# Tuning a nanobody against a DUF7079 protein

The starting design is a 118-residue nanobody aimed at a DUF7079 domain-containing protein from Portibacter lacus. All structures and outcomes here are computed, and none is measured.

Target sequence: MNKEKQVRMKKIPFNKKDLVKRKPIWIAISNLYLDTELQDYQHKNIAKIINESPYSLAEVQAIDKYEVFPILKTNLISVAGAWSGFKEDWLVKSILEKLEKQNFYNDSMIKISYYFMGKITRESWEKIRAEFLRLQS

Starting nanobody: QVQLQESGGGLVQAGGSLRLSCAASAALDDIDVTGWYRQAPGKERAAAAAASDGVTYHAADSVKGRFTISRDNAKNTVYLQMNSLKPEDTAVYYCAADLDFNGDFAYWGQGTQVTVSS

Predicted starting complex, target first:
């Protein structure tokens, strides 16, 4: 019987050599920020992409919190805009620019904003986690 | 699980200061974000301020520059320093903490009453 351990979503390092493995994750989890409700098949696909990656589920959630959420959080709370997907080149560029400018203050502000706004994606993460665990069995 | 207990409330004159304490049952190193909320009479509970890594964010504009959150890891205690208090600050104050463990969210204390007289 597998028991899920609580694991902190600690920021993980990013180096340029990580881009190849990180980029599919960024694109997959950006779907959590679309203006439309995700369907079950979308949660299954995201879970599959995570399962095929070198990252743990906790690491992907940290990538979301520290790398994707800061870029895309306003789409969930603003006037409806992106419902068909984010442009991949724009998303990747935006994340890379933010990672280059990362500092202690910005990380602290991410933690605070995620505390207030991160619950917006909680239901999607619960569904993705369930699908991910099914793939592990 | 984290248990939180607020203390330090009371009656204070307008313009005065008060420091609230929030004792945590877990080591503060495991707490990423601490928040302070308040519920004024007849109103809903609302965020006042939150902090991470010594950086204070003021969720309510009315407290900007007057409220500061700090922590003492040796005592597992979070503090809310309230300066230049106004009657409008009268409320029950609650501390909250986020452990950030796979979707775990804020834990709440029991609250402490702050009353600011004119």

Numbering runs sequentially along each chain rather than following an antibody scheme.

The nanobody lays CDR2 and nearby framework residues against a helical stretch of the target, from F104 to F116. CDR1 pairs with the target's R8 and K65, while CDR3 reaches its N-terminal loop and R122. Each mutant is built on and compared with the reference, the best design so far. Mutations always name nanobody residues.

## 1. V55M+F101Y

Q: V55 in CDR2 rests on target Y105 and S108, and F101 in CDR3 on target Q6, V7 and R8. What does V55M+F101Y do?

A: Predicted affinity falls. No reliable pose emerges, so contacts cannot show whether the longer methionine or the added hydroxyl is responsible.

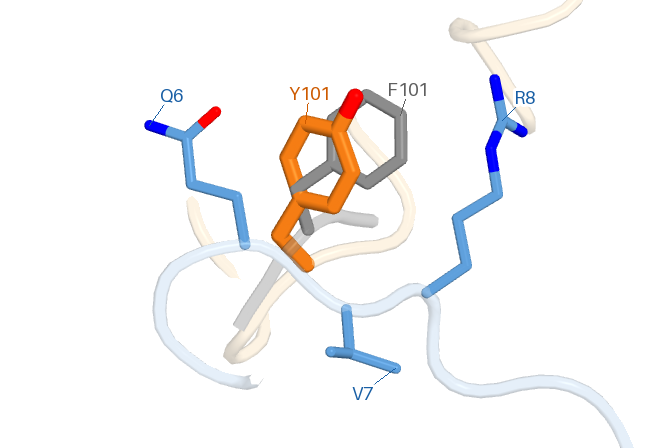
F101Y beside target Q6, V7 and R8, with the old side chain gray, the new one orange and target residues blue. In every panel, a dashed line is a polar contact in that particular model; the discussion ignores those that don't recur across predictions.

## 2. D32N+G103R

Q: D32 in CDR1 forms salt bridges with target R8 and K65 and touches K111. The backbone of G103 in CDR3 hydrogen-bonds to target R122. How does D32N+G103R fare?

A: The calculation disfavors it and leaves its placement uncertain. Both mutations make the nanobody more positive, which may suit these basic neighbors poorly.

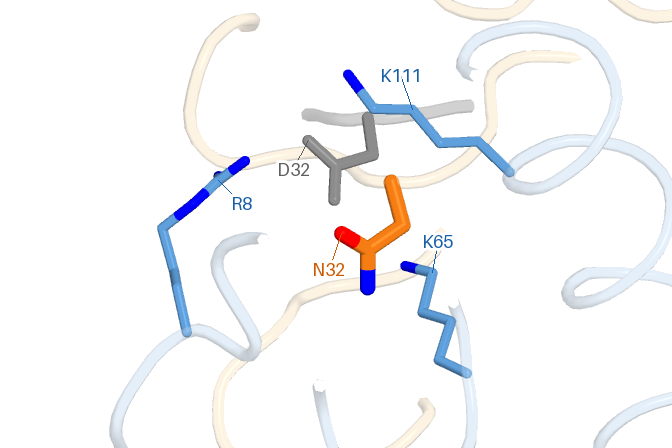
D32N laid onto the earlier pose, with target R8, K65 and K111.

## 3. F101E

Q: Can F101E replace the ring that lies along target Q6, V7 and R8 with an acid?

A: This mutant is predicted to destabilize the complex. Without a trustworthy pose, we can only infer that the ring's packing matters more than a possible charge pair with target R8.

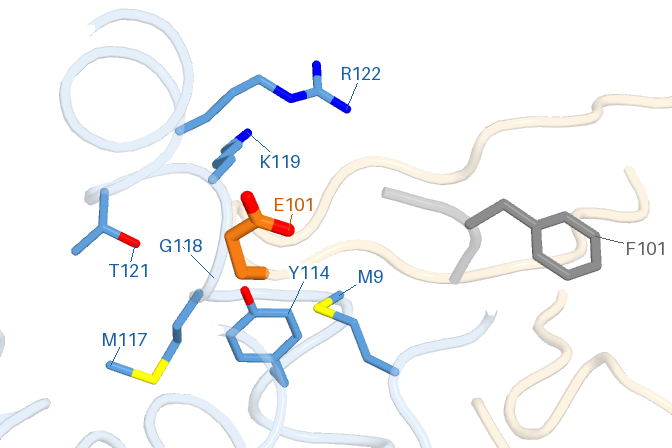
F101E laid onto the earlier pose, with target residues including M9, Y114, K119 and R122.

## 4. S52A+F105P

Q: S52 in CDR2 sits against target K111 and I112, and F105 in CDR3 against target K119 and R122. What follows from S52A+F105P?

A: Predicted affinity rises, and this becomes the reference. A52 keeps the same neighbors, while P105 only grazes target Y115. The pose shifts, bringing the nanobody's D30 and D98 to target K5 and breaking its D100 backbone bond with target M9. Alanine may suit the greasy spot, or proline may reshape CDR3; the pair cannot be separated.

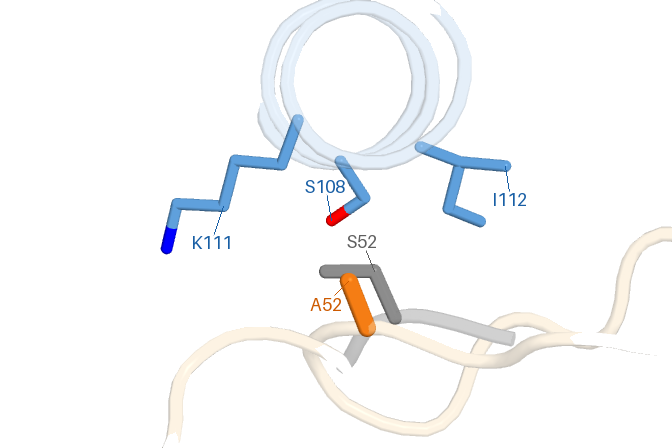
S52A with target S108, K111 and I112.

## 5. V33L+F101D

Q: V33 in CDR1 meets target K111 and Y115, and F101 now lies on target E4 and Q6. What about V33L+F101D?

A: It is strongly disfavored by the calculation, with no dependable pose. An acid at 101 again accompanies a loss, though the larger leucine could also crowd the target helix.

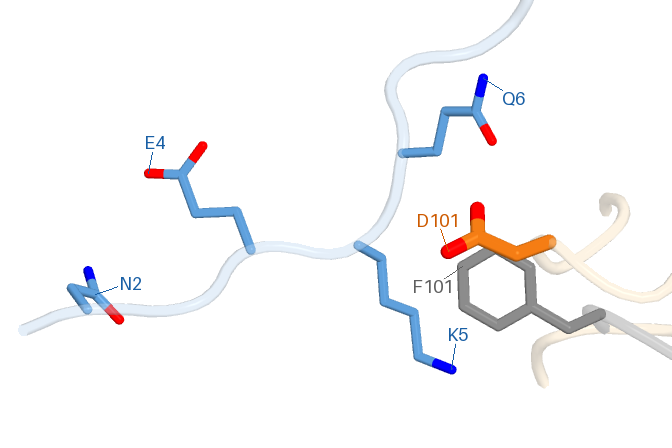
F101D with target N2, E4, K5 and Q6.

## 6. D32E

Q: In the current reference, D32 packs and forms a salt bridge with target R8. Does the extra methylene of D32E matter?

A: The mutation is predicted to stabilize the complex and is carried forward. E32 pairs with target K65 instead and leans on K111. The longer chain probably bridges these lysines more comfortably while keeping the negative charge.

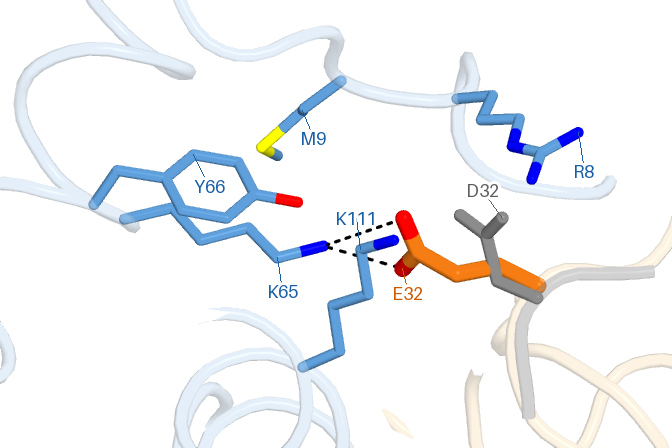
D32E with target R8, M9, K65, Y66 and K111.

## 7. D53N+P105M

Q: D53 in CDR2 touches target F104, hydrogen-bonds to S108 and forms a salt bridge with K111. The nanobody's P105 brushes target Y115. How does D53N+P105M compare?

A: Predicted affinity drops. N53 keeps the hydrogen bond but loses target K111, and M105 finds no lasting partner. The pose also moves, giving up contacts with target K5. The missing salt bridge is a plausible cause, but it is not tested alone.

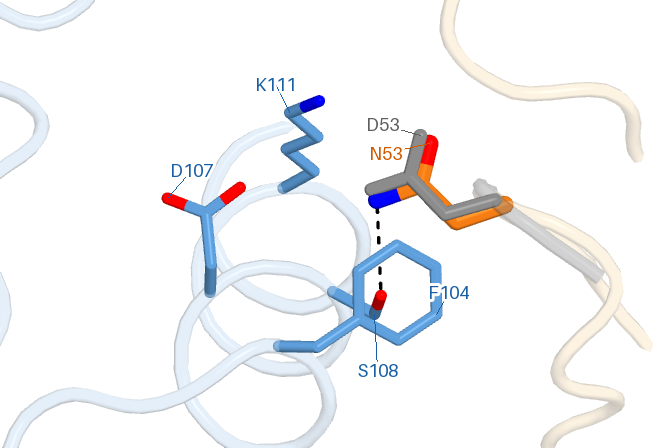
D53N with target F104, D107, S108 and K111.

## 8. A50V+L99Y

Q: A50 in CDR2 touches target F116. L99 in CDR3 packs on target Q6 and Y115 and shares a backbone hydrogen bond with Q6. Is there room for A50V+L99Y?

A: The calculation disfavors the pair. V50 adds target I112 and Y115, and Y99 adds target Y114, yet the backbone bond to Q6 disappears, as does one from the nanobody's N102 to target R122. The extra bulk may cost more in hydrogen bonding than it earns in packing.

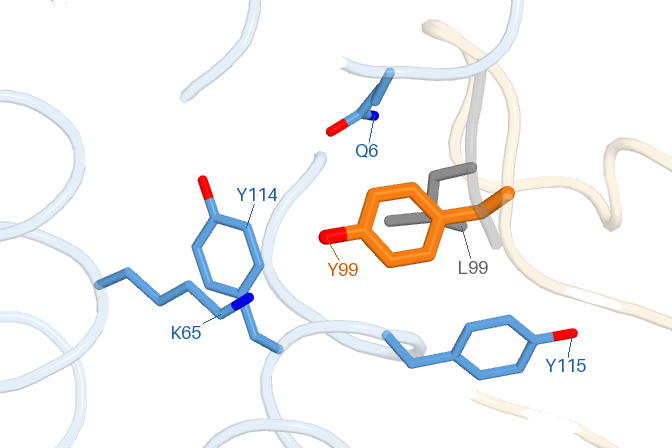
L99Y with target Q6, K65, Y114 and Y115.

## 9. D29Y

Q: D29 in CDR1 hydrogen-bonds through its backbone to target R8. What does D29Y change?

A: Predicted affinity is essentially unchanged, so the reference stays. Y29 makes no persistent contact, but neighboring D30 picks up a salt bridge to target R8, perhaps compensating.

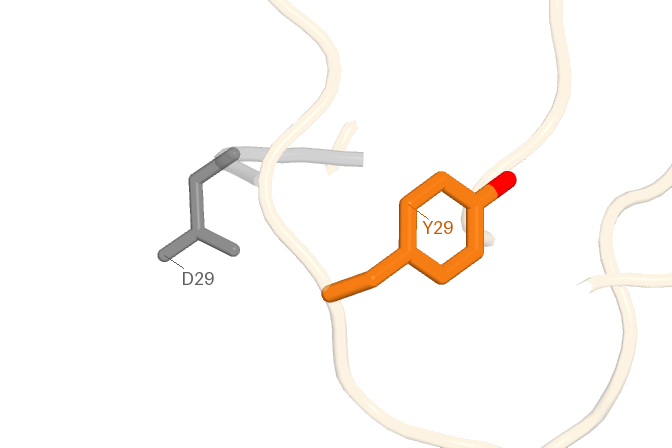
D29Y with the old binder laid onto the new pose and no target residue near enough to draw.

## 10. Y57T+D98L

Q: Y57 in CDR2 covers target M109, I112 and F116, while D98 in CDR3 forms a salt bridge with target K5. Where does Y57T+D98L lead?

A: Predicted affinity falls sharply. T57 scarcely reaches target I112, L98 rests on target Y115, and the pose shifts. Uncovering a hydrophobic patch and removing a charge pair could both contribute.

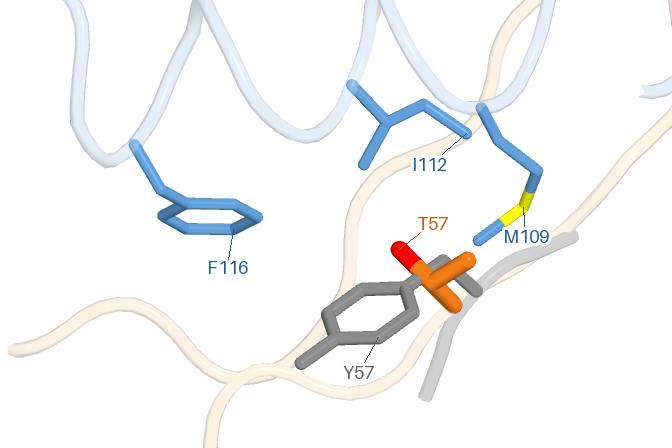
Y57T with target M109, I112 and F116.

## 11. A50G+D98Y

Q: With A50 against target F116 and D98 paired with target K5, what happens with A50G+D98Y?

A: It is predicted to destabilize the complex greatly, and no convincing pose is found. Glycine removes a packing methyl and tyrosine removes a charge, so either may be at fault.

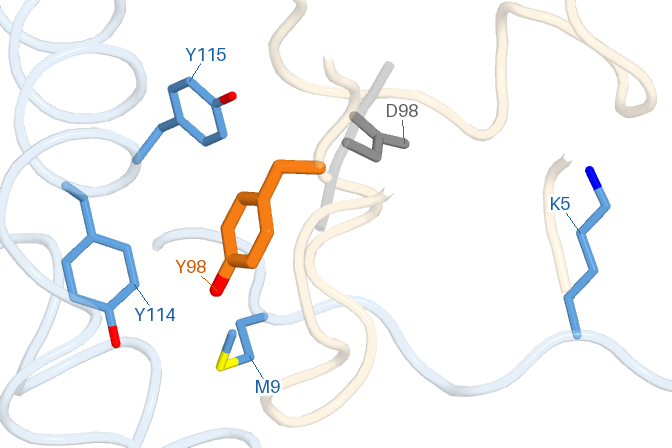
D98Y with target K5, M9, Y114 and Y115.

## 12. D100G+G103F

Q: In CDR3, the D100 backbone hydrogen-bonds to target Q6, and G103 lies at the fringe of target Q6, K119 and R122. How does D100G+G103F do?

A: The calculation favors it, making it the new reference. In a shifted pose, F103 settles among target L57, Q61, W125, E126 and R129, and G100 pairs backbone to backbone with target M9. The nanobody's D98 trades target K5 for Y115. The ring probably fills an unused helical pocket while glycine lets the loop adjust, though neither is isolated.

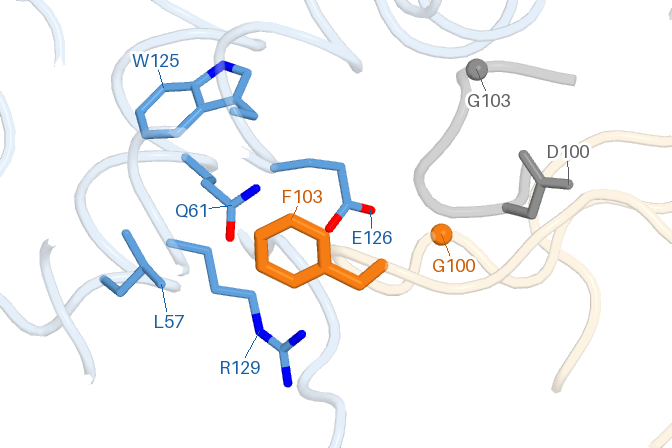
G103F and D100G, with the old binder laid onto the new pose, near target L57, Q61, W125, E126 and R129.

## 13. E32K+N102Y

Q: E32 pairs with target K65 and touches K111. N102 in CDR3 hydrogen-bonds to target V7 and Q61 and packs on M9. What is the effect of E32K+N102Y?

A: Predicted affinity drops steeply, and the pose is unresolved. Lysine would face like charges, and tyrosine may be too large for its niche.

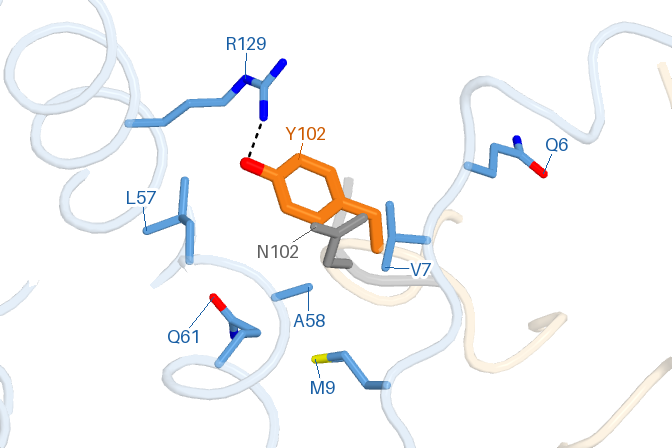
N102Y with target residues including V7, M9, A58 and Q61.

## 14. A52G+D53N

Q: A52 contacts target K111 and I112, and D53 engages target F104, S108 and K111. Does CDR2 accept A52G+D53N?

A: The calculation strongly disfavors this mutant and cannot place it with confidence. Both mutants carrying N53 lose ground, consistent with a need for the charge, but glycine may also weaken packing or loosen the loop.

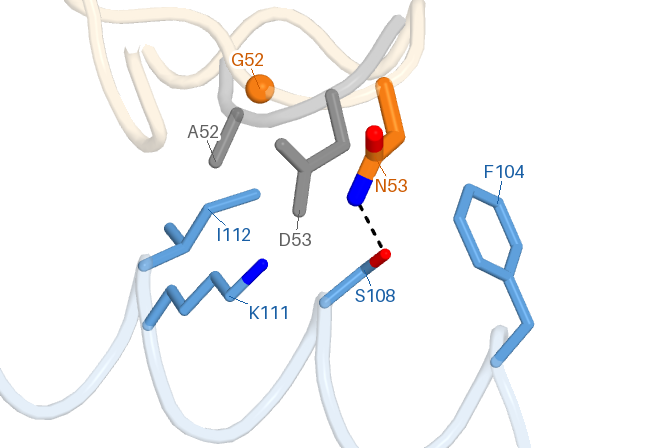
D53N and A52G with target F104, S108, K111 and I112.

## 15. N102V+D104G

Q: N102 hydrogen-bonds to target V7 and Q61, and D104 in CDR3 rests on target Q6. What comes of N102V+D104G?

A: The calculation has no real preference, and the reference is retained. V102 keeps the backbone bond to target V7 and packs on M9, A58 and Q61, while G104 just skims target R122. Hydrophobic contact may offset the lost hydrogen bonds.

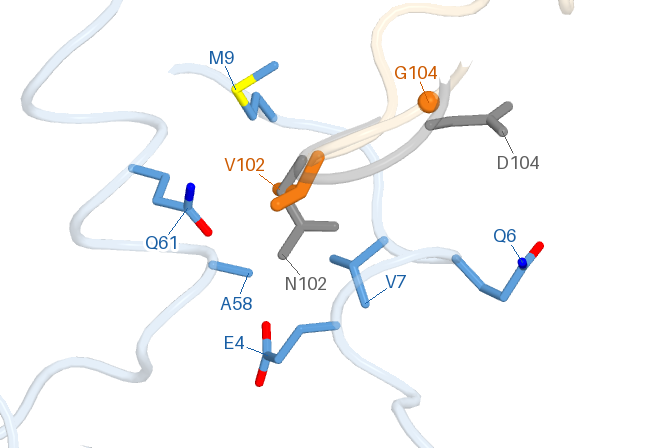
N102V and D104G with target residues including Q6, V7, M9, A58 and Q61.

## 16. V33A

Q: V33 packs against target K111 and Y115. What does trimming it with V33A do?

A: This is predicted to destabilize the complex severely. A33 still touches target Y115 but misses K111, and the nanobody's framework Y37 loses its hydrogen bond to Y115. Valine likely both fills the space and holds that target ring in position.

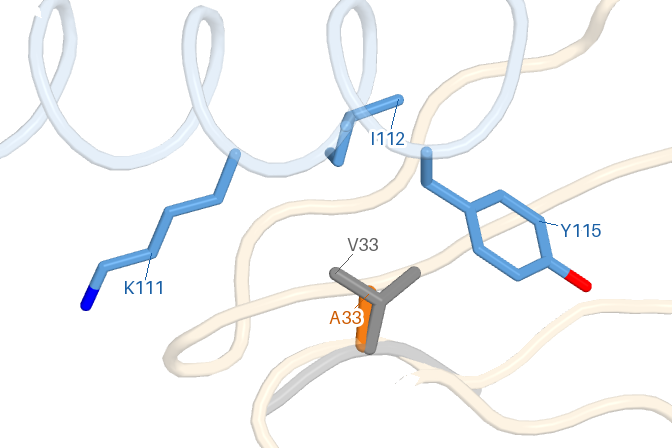
V33A with target K111, I112 and Y115.

## What this target wants

The best design is mutant 12, which carries D32E+S52A+D100G+G103F+F105P. The calculation favors it by a wide margin over the start and models its interface with confidence.

Final nanobody: QVQLQESGGGLVQAGGSLRLSCAASAALDDIEVTGWYRQAPGKERAAAAAAADGVTYHAADSVKGRFTISRDNAKNTVYLQMNSLKPEDTAVYYCAADLGFNFDPAYWGQGTQVTVSS

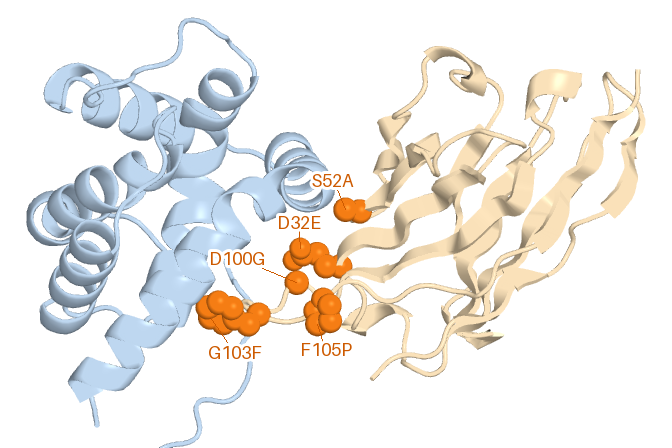
The final complex, with the target pale blue, the nanobody pale orange and the side chains that differ from the start as orange spheres.

The predictions favor close hydrophobic cover for target I112, Y115 and F116, supplied by the nanobody's V33, Y37, A47, A50, A52 and Y57. They favor acids beside the target's lysines: glutamate at 32 for K65 and, less directly shown, aspartate at 53 for K111. In CDR3, they favor phenylalanine at 101 along the target's N-terminal loop, and glycine at 100 together with a phenylalanine at 103 that reaches target W125. Nanobody positions 29, 102 and 104 tolerate some change.

The clearest things to avoid are shrinking V33 and putting an acid at 101. On the weaker evidence of paired mutations, the predictions also disfavor removing the charge at 32, 53 or 98, glycine at 50 or 52, a small residue at 57, and added bulk at 50 and 99.